The starting design was a 126-residue nanobody directed at a YCII-related domain-containing protein from an Actinomycetes bacterium.

Target sequence: MRDAKTVALVLRGHAWRDELTMREQAEIGGHLGLMVRLSREGVIEAAGPFSLPDERLEGDALGFILFADADLETATQALEDDPARAAGTVAYKVLPWYR

Starting nanobody: QVQLVESGGGLVQAGGSLRLSCAVSGRIDSSYRIGWFRQAPGKEREFVAGILLLYDFGYVADSAKGRFTISRDNAKNSVYLQMDSLKPEDTALYYCAAGRFQGFVGPETPSRFDYWGQGTQVTVSS

A model of the two together, with the target as the first chain:
């Protein structure tokens, strides 16, 4: 079996408002705050959006997170504090990524 | 090329407020992060606050939470650090810095910033 990294797709949640840009969605500031904290703590190796903040999202995926060393369970726990997840603005799909 | 000029430093009593300004000149686009660092004598430069231009999103270090706010004036191409409830331990030389934001890839260390101002002194007396 090849080595795997843990990744997460950041997806539109049930409360996502299609008429609004990414910047305008509820609790996006809280999501960015979590990304800052996890990056500073070394929990995530990289994260970034698939679209610019002033664009409307036409698909389901907003962005991608690469975890440094977390397994799937630990990564899922790290994302549970996301205010945007709690508000239903975003959802996460945590996956293994084989290189 | 990017140039940064800080202003607004000075002497203030503990509990007081100051507003620092960072005038940004040259070509800077939404790919940049603007940050404030400070350096007390005998200490390393430490991150104080940053603003991600791509998201228009400001954030502060834990030591500054609830006391400092970072903001931007797009029309004047300037970044401000509002410092409230100042303490003697906030005494330092404050620097404005700019670097390309390459995603959430680790802590805000000085090495992630390519352009630096000359600094403005903040002195908080008891």
């Amino acid at each position: 079996m090849r080595d795997a990294k843990t990744v997460a797709l950041v997806l539109r949640g049930h409360a996502w408002r299609d008429e609004l840009t990414m910047r305008e969605q509820a609790e996006i500031g809280g999501h960015l705050g979590l990304m800052v904290r996890l990056s500073r703590e070394g929990v995530i190796e990289a994260a970034g959006p698939f679209s610019l903040p002033d664009e409307r999202l036409e698909g389901d995926a907003l962005g991608f997170i690469l975890f440094a060393d977390a397994d799937l369970e630990t990564a899922t726990q790290a994302l549970e504090d996301d205010p945007a997840r709690a508000a239903g603005t975003v959802a996460y799909k945590v996956l293994p990524w084989y290189r | 090329q990017v140039q940064l000029v800080e202003s607004g430093g000075g002497l203030v009593q503990a509990g007081g407020s100051l507003r620092l300004s960072c005038a940004v000149s040259g070509r800077i686009d939404s790919s940049y992060r603007i940050g404030w660092f400070r350096q007390a004598p005998g200490k390393e430069r430490e991150f104080v606050a940053g603003i991600l231009l791509l998201y228009d999103f400001g954030y502060v270090a834990d030591s500054a939470k609830g006391r400092f706010t970072i903001s931007r004036d797009n029309a004047k191409n300037s970044v401000y650090l509002q410092m409230d409830s100042l303490k003697p331990e906030d005494t330092a030389l404050y620097y404005c810095a700019a670097g390309r934001f390459q995603g959430f890839v680790g802590p805000e260390t000085p090495s992630r910033f390519d352009y630096w101002g000359q600094g403005t002194q903040v002195t908080v007396s008891s």

Residues are numbered sequentially along each chain, not by an antibody scheme. In the binder's CDR2, L54 rested on target P53, Y55 on L32 and P53, F57 on the helical residues G29, L32 and G33, and Y59 on V36. In CDR3, F104 lay among target L32, M35, V36 and A47, V105 met target A46, and the G106 backbone hydrogen-bonded to target S39. All structures and binding outcomes here were computed, and none was checked by experiment. Each mutant carried substitutions in the binder and was compared with the current lead, initially this design.

The first mutant, F104L, replaced the ring that bridged the target helix and strand residue A47, with which it also shared a backbone hydrogen bond. Predicted affinity decreased. No reliable pose emerged, but leucine may have filled that hydrophobic space less completely.

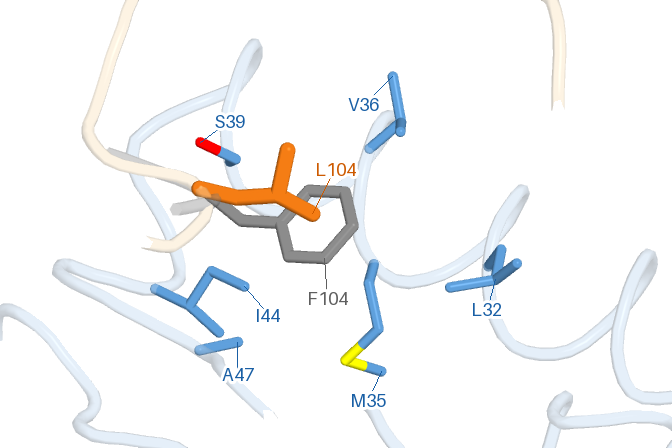
F104L beside target L32, M35, V36 and A47, with the old side chain gray, the new one orange and target residues blue. Dashes in these pictures mark polar contacts in a single prediction; a bond that most other predictions lack is treated as absent in the text.

Y55P/F104V changed that same phenylalanine along with the tyrosine lying against target L32 and P53. The pair was predicted to impair binding. Its placement was uncertain, and either lost aromatic surface or proline's constraint on the loop could have been responsible.

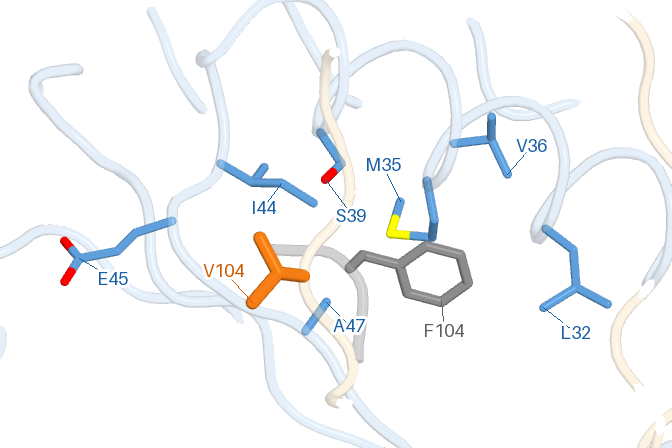
F104V laid onto the earlier pose, near target L32, M35, V36 and A47.

F57V shortened the side chain covering target G29, L32 and G33. It was predicted to be tolerated, with essentially no change, and the current lead kept F57. Although the mutant could not be positioned with confidence, a smaller nonpolar group seemed adequate here.

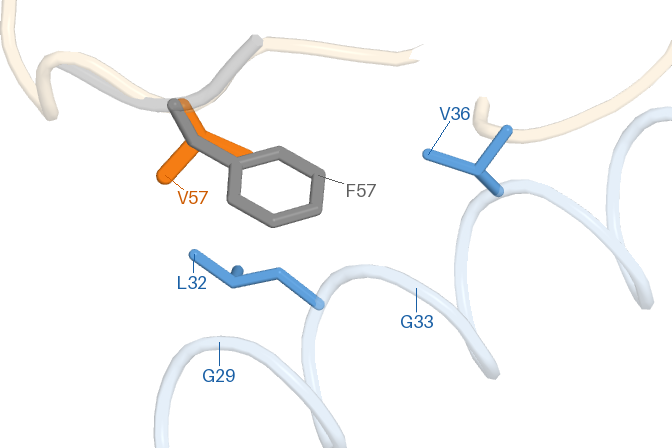
F57V laid onto the earlier pose, facing target G29, L32, G33 and V36.

F101W enlarged a CDR3 residue that had no consistent contact with the target. Predicted affinity increased, and this mutant became the current lead. W101 reached target P49, while binder D62 gained a salt bridge to target R40. The larger indole probably spanned a gap that phenylalanine could not, and proline rings make good partners for aromatic faces.

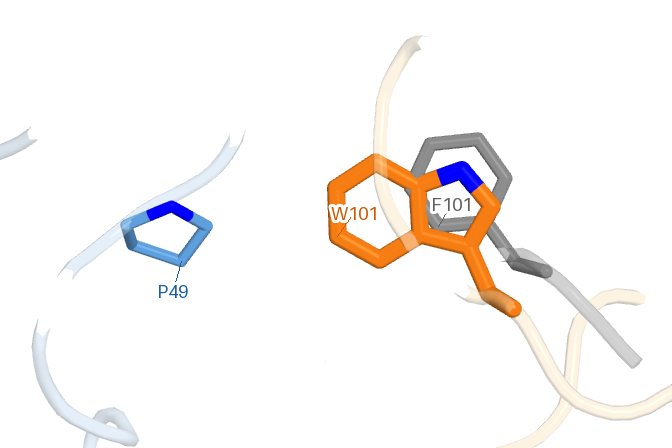
F101W and target P49.

F57H put a polar ring in place of the phenyl group over target G29, L32 and G33. A large predicted loss followed. There was no dependable pose, but since valine had been tolerated, polarity was a likelier cause than size: burying histidine is costly without a hydrogen-bond partner.

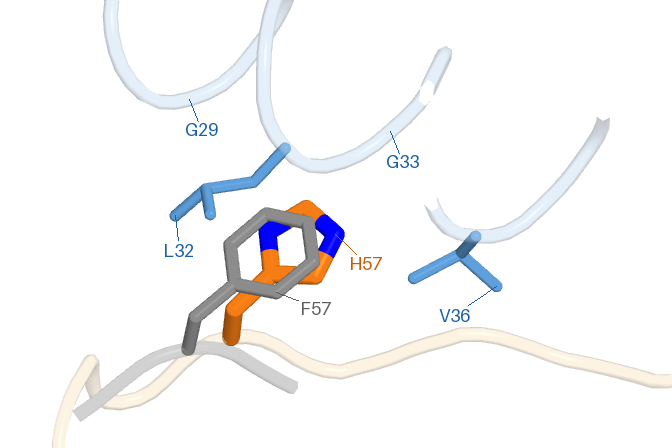
F57H with target G29, L32, G33 and V36.

Y55L removed an aromatic ring that, in the current lead, touched target M22 and L32. This was predicted to weaken binding greatly. The new contacts could not be established, though a branched side chain may be a poor replacement for a broad, flat one on this surface.

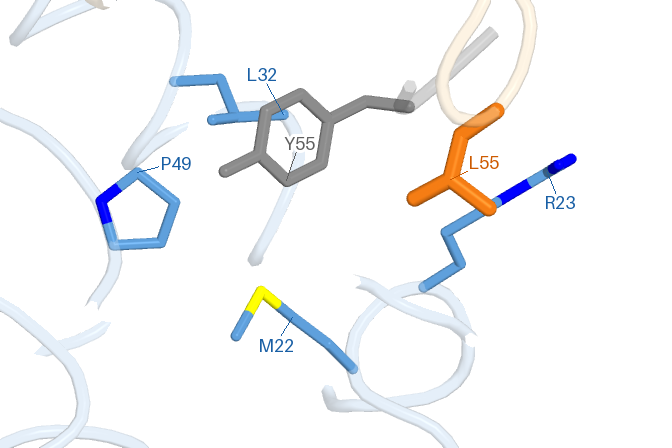
Y55L laid onto the earlier pose, among target M22, R23, L32 and P49.

G106V added a side chain where the binder backbone hydrogen-bonded to target S39. The substitution was predicted to be damaging. The geometry remained unresolved; valine might have crowded the helix or resisted a backbone conformation that glycine adopts easily.

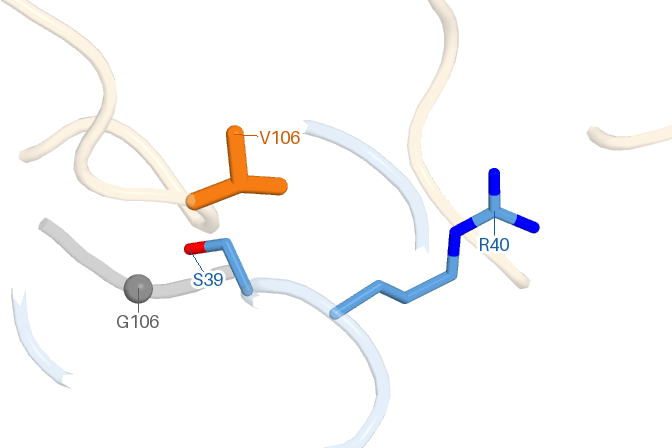
G106V next to target S39 and R40.

Y55L/F104L placed leucines at the position touching target M22 and L32 and at the one contacting L32, M35, V36 and A47. Predicted affinity decreased sharply. No trustworthy pose was found, but the result agreed with the single substitutions, and neither appeared to rescue the other.

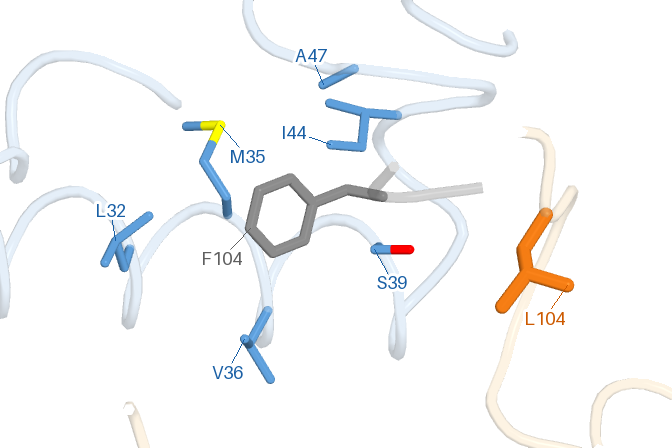
F104L from the double mutant, laid onto the earlier pose near target L32, M35, V36 and A47.

Y55W offered a larger ring system to target M22 and L32. It was predicted to strengthen binding and joined F101W in the current lead. W55 kept both contacts, extended to target P49 and P53, and made a backbone hydrogen bond to target R23. Binder W101 lost its contact with P49, but the wider coverage by W55 apparently outweighed that.

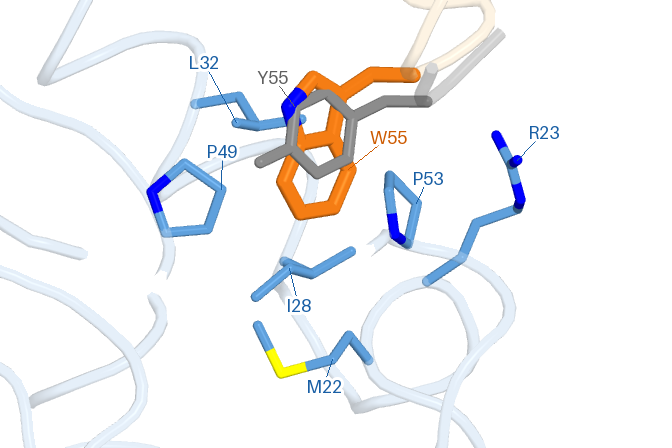
Y55W among target M22, R23, L32, P49 and P53.

W55I exchanged the indole spanning target M22, L32, P49 and P53 for a compact aliphatic group. The predicted loss was large. Like the leucine mutant, this one had no well-defined pose, and together they suggested that hydrophobicity without a broad ring was insufficient here.

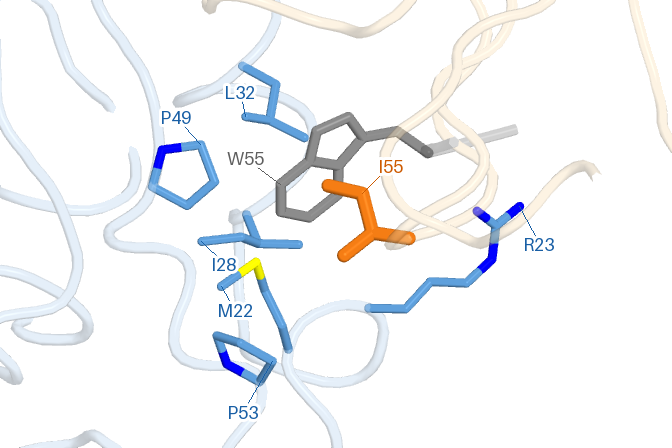
W55I with target M22, I28, L32, P49 and P53.

V105H altered a residue that by now only grazed target S39, E45 and A46. The substitution was predicted to be advantageous and was carried forward. H105 settled against target A46, and binder W101 regained target P49. The longer, flatter side chain may have reached the strand more easily.

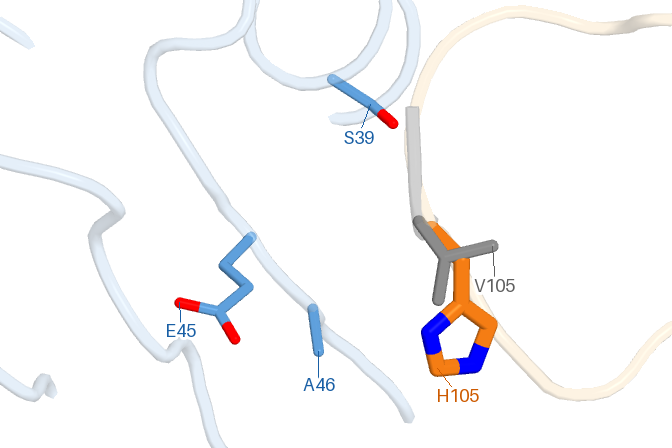
V105H beside target S39, E45 and A46.

F57W/F104Y changed both the ring over target G29, L32 and G33 and the ring between the target helix and A47. Together they were predicted to improve binding, giving a new current lead with a shifted pose. W57 covered the same helical patch, whereas Y104 gave up the old packing and backbone bond and merely brushed target S39 and E45. Binder L54 gained target P49, and W55 gained target I28. The backbone bond to target R23, which had passed to L54, returned to W55, while W55's packing against R23 and the salt bridge from binder D62 were lost. Better seating of CDR2 may explain the result, but neither substitution could be credited alone.

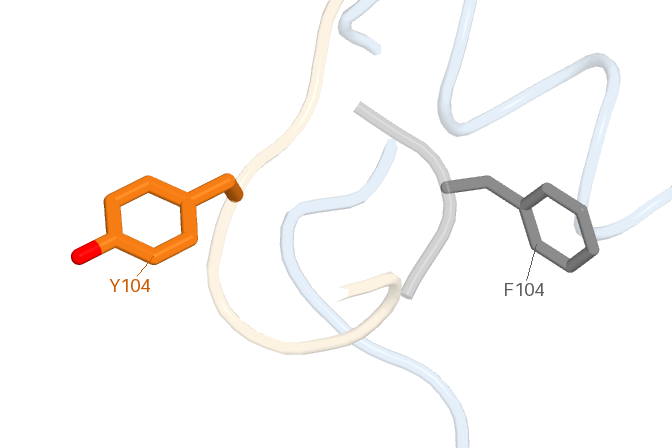
F104Y with the old binder laid onto the new pose and no target residue close enough to be drawn.

D56F replaced an aspartate in only marginal contact with target R23. It was predicted to impair binding severely. So faint a contact did not explain the result, and no reliable pose was available. The aspartate may have supported the loop's shape or complemented the arginine's charge.

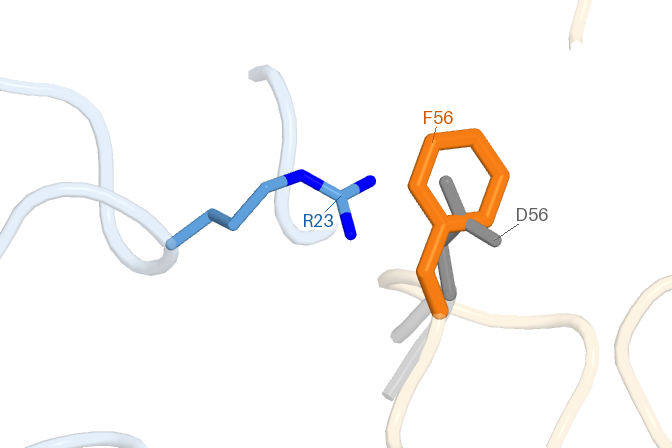
D56F laid onto the earlier pose, near target R23.

H105V restored valine where histidine, in the shifted pose, lay against target G42, E45 and A68. Predicted affinity decreased. V105 only skimmed target S39, and binder Q102 lost a hydrogen bond to the backbone of target A47, supporting the idea that histidine's reach mattered.

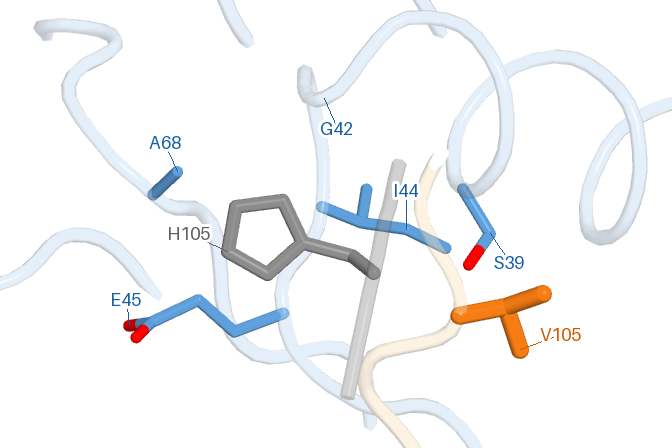
H105V with target S39, G42, E45 and A68.

L54A trimmed the side chain resting on target P49 and P53. The result was a predicted loss. The pose moved, with A54 keeping P53 and taking over the backbone bond to target R23 from W55. Binder W101 traded target M35 for P49, and the Q102 hydrogen bond disappeared. Leucine's bulk probably helped hold both loops in register.

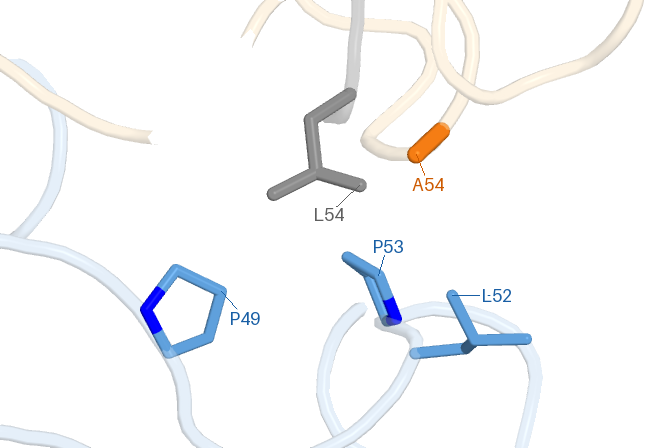
L54A near target P49, L52 and P53.

Y59F removed the hydroxyl from the tyrosine touching target V36. This was predicted to weaken binding. F59 still met V36, as binder W57 now did too, but the salt bridge between binder E108 and target R40 was gone. The hydroxyl may have helped organize that polar edge of the interface.

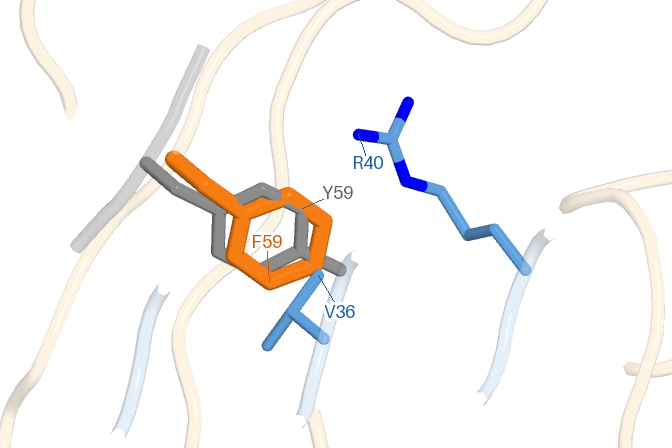
Y59F beside target V36 and R40.

G106D introduced a charge where glycine and target S39 were hydrogen-bonded backbone to backbone. It was predicted to be damaging. D106 retained a backbone bond to S39, but binder W55 and Q102 lost their hydrogen bonds and W101 left target M35. As with valine, making room for a side chain may have disturbed the fit.

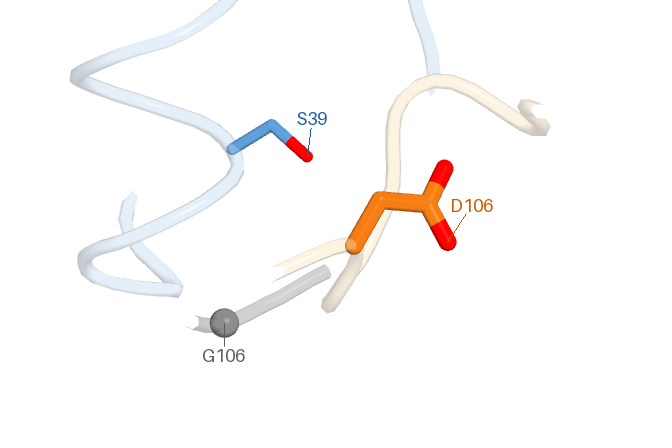
G106D and target S39, with the old binder laid onto the new pose.

W55Y/P107I changed the tryptophan covering target M22, I28, L32, P49 and P53, plus a proline at the fringe of target R40. Predicted affinity decreased steeply. In an altered pose, Y55 held only M22 and L32, and I107 met target V36. Binder D56 gained a salt bridge to target R23, but Y59, W101 and Q102 lost contacts. The smaller ring plausibly contributed, although its effect could not be separated from that of removing proline.

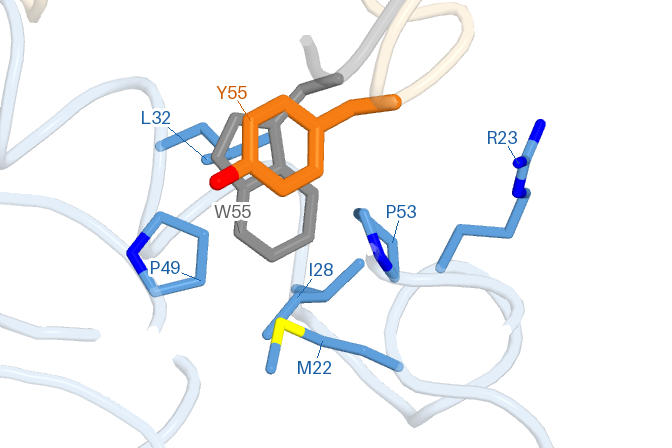
W55Y among target M22, R23, I28, L32, P49 and P53.

The best design overall was Y55W/F57W/F101W/F104Y/V105H, with a confidently modelled interface and a large predicted gain over the start.

Final nanobody: QVQLVESGGGLVQAGGSLRLSCAVSGRIDSSYRIGWFRQAPGKEREFVAGILLLWDWGYVADSAKGRFTISRDNAKNSVYLQMDSLKPEDTALYYCAAGRWQGYHGPETPSRFDYWGQGTQVTVSS

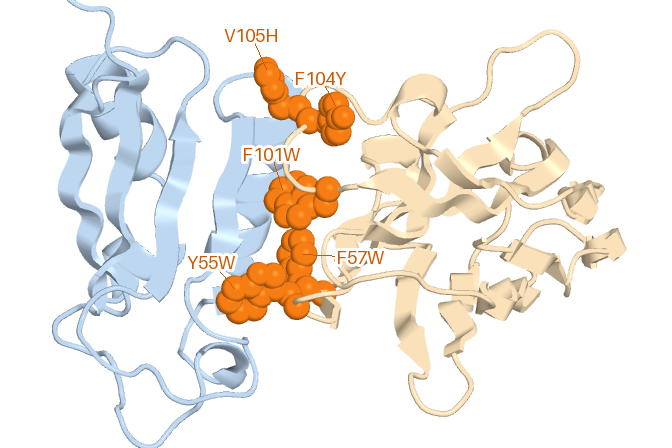
The whole final complex, with the target pale blue, the binder pale orange and side chains that differ from the start as orange spheres.

On this target, the predictions favored broad nonpolar coverage from the binder's CDR2: tryptophan at 55 across target M22, I28, L32, P49 and P53, leucine at 54 on those prolines, a nonpolar side chain at 57 over G29, L32 and G33, and tyrosine at 59 on V36. In CDR3, they favored tryptophan at 101, which finally lay on target M35, V36 and S39, histidine at 105 against G42, E45 and A68, and glycine at 106 beside S39. Binder Q102 and E108 supplied polar links to target A47 and R40. Position 104 fared best as an aromatic residue, though its original packing became dispensable once the pose shifted. The changes to avoid, by these predictions, were aliphatic residues at 55, histidine at 57, phenylalanine at 56, smaller residues at 54 or 105, loss of the hydroxyl at 59, and added bulk at 106.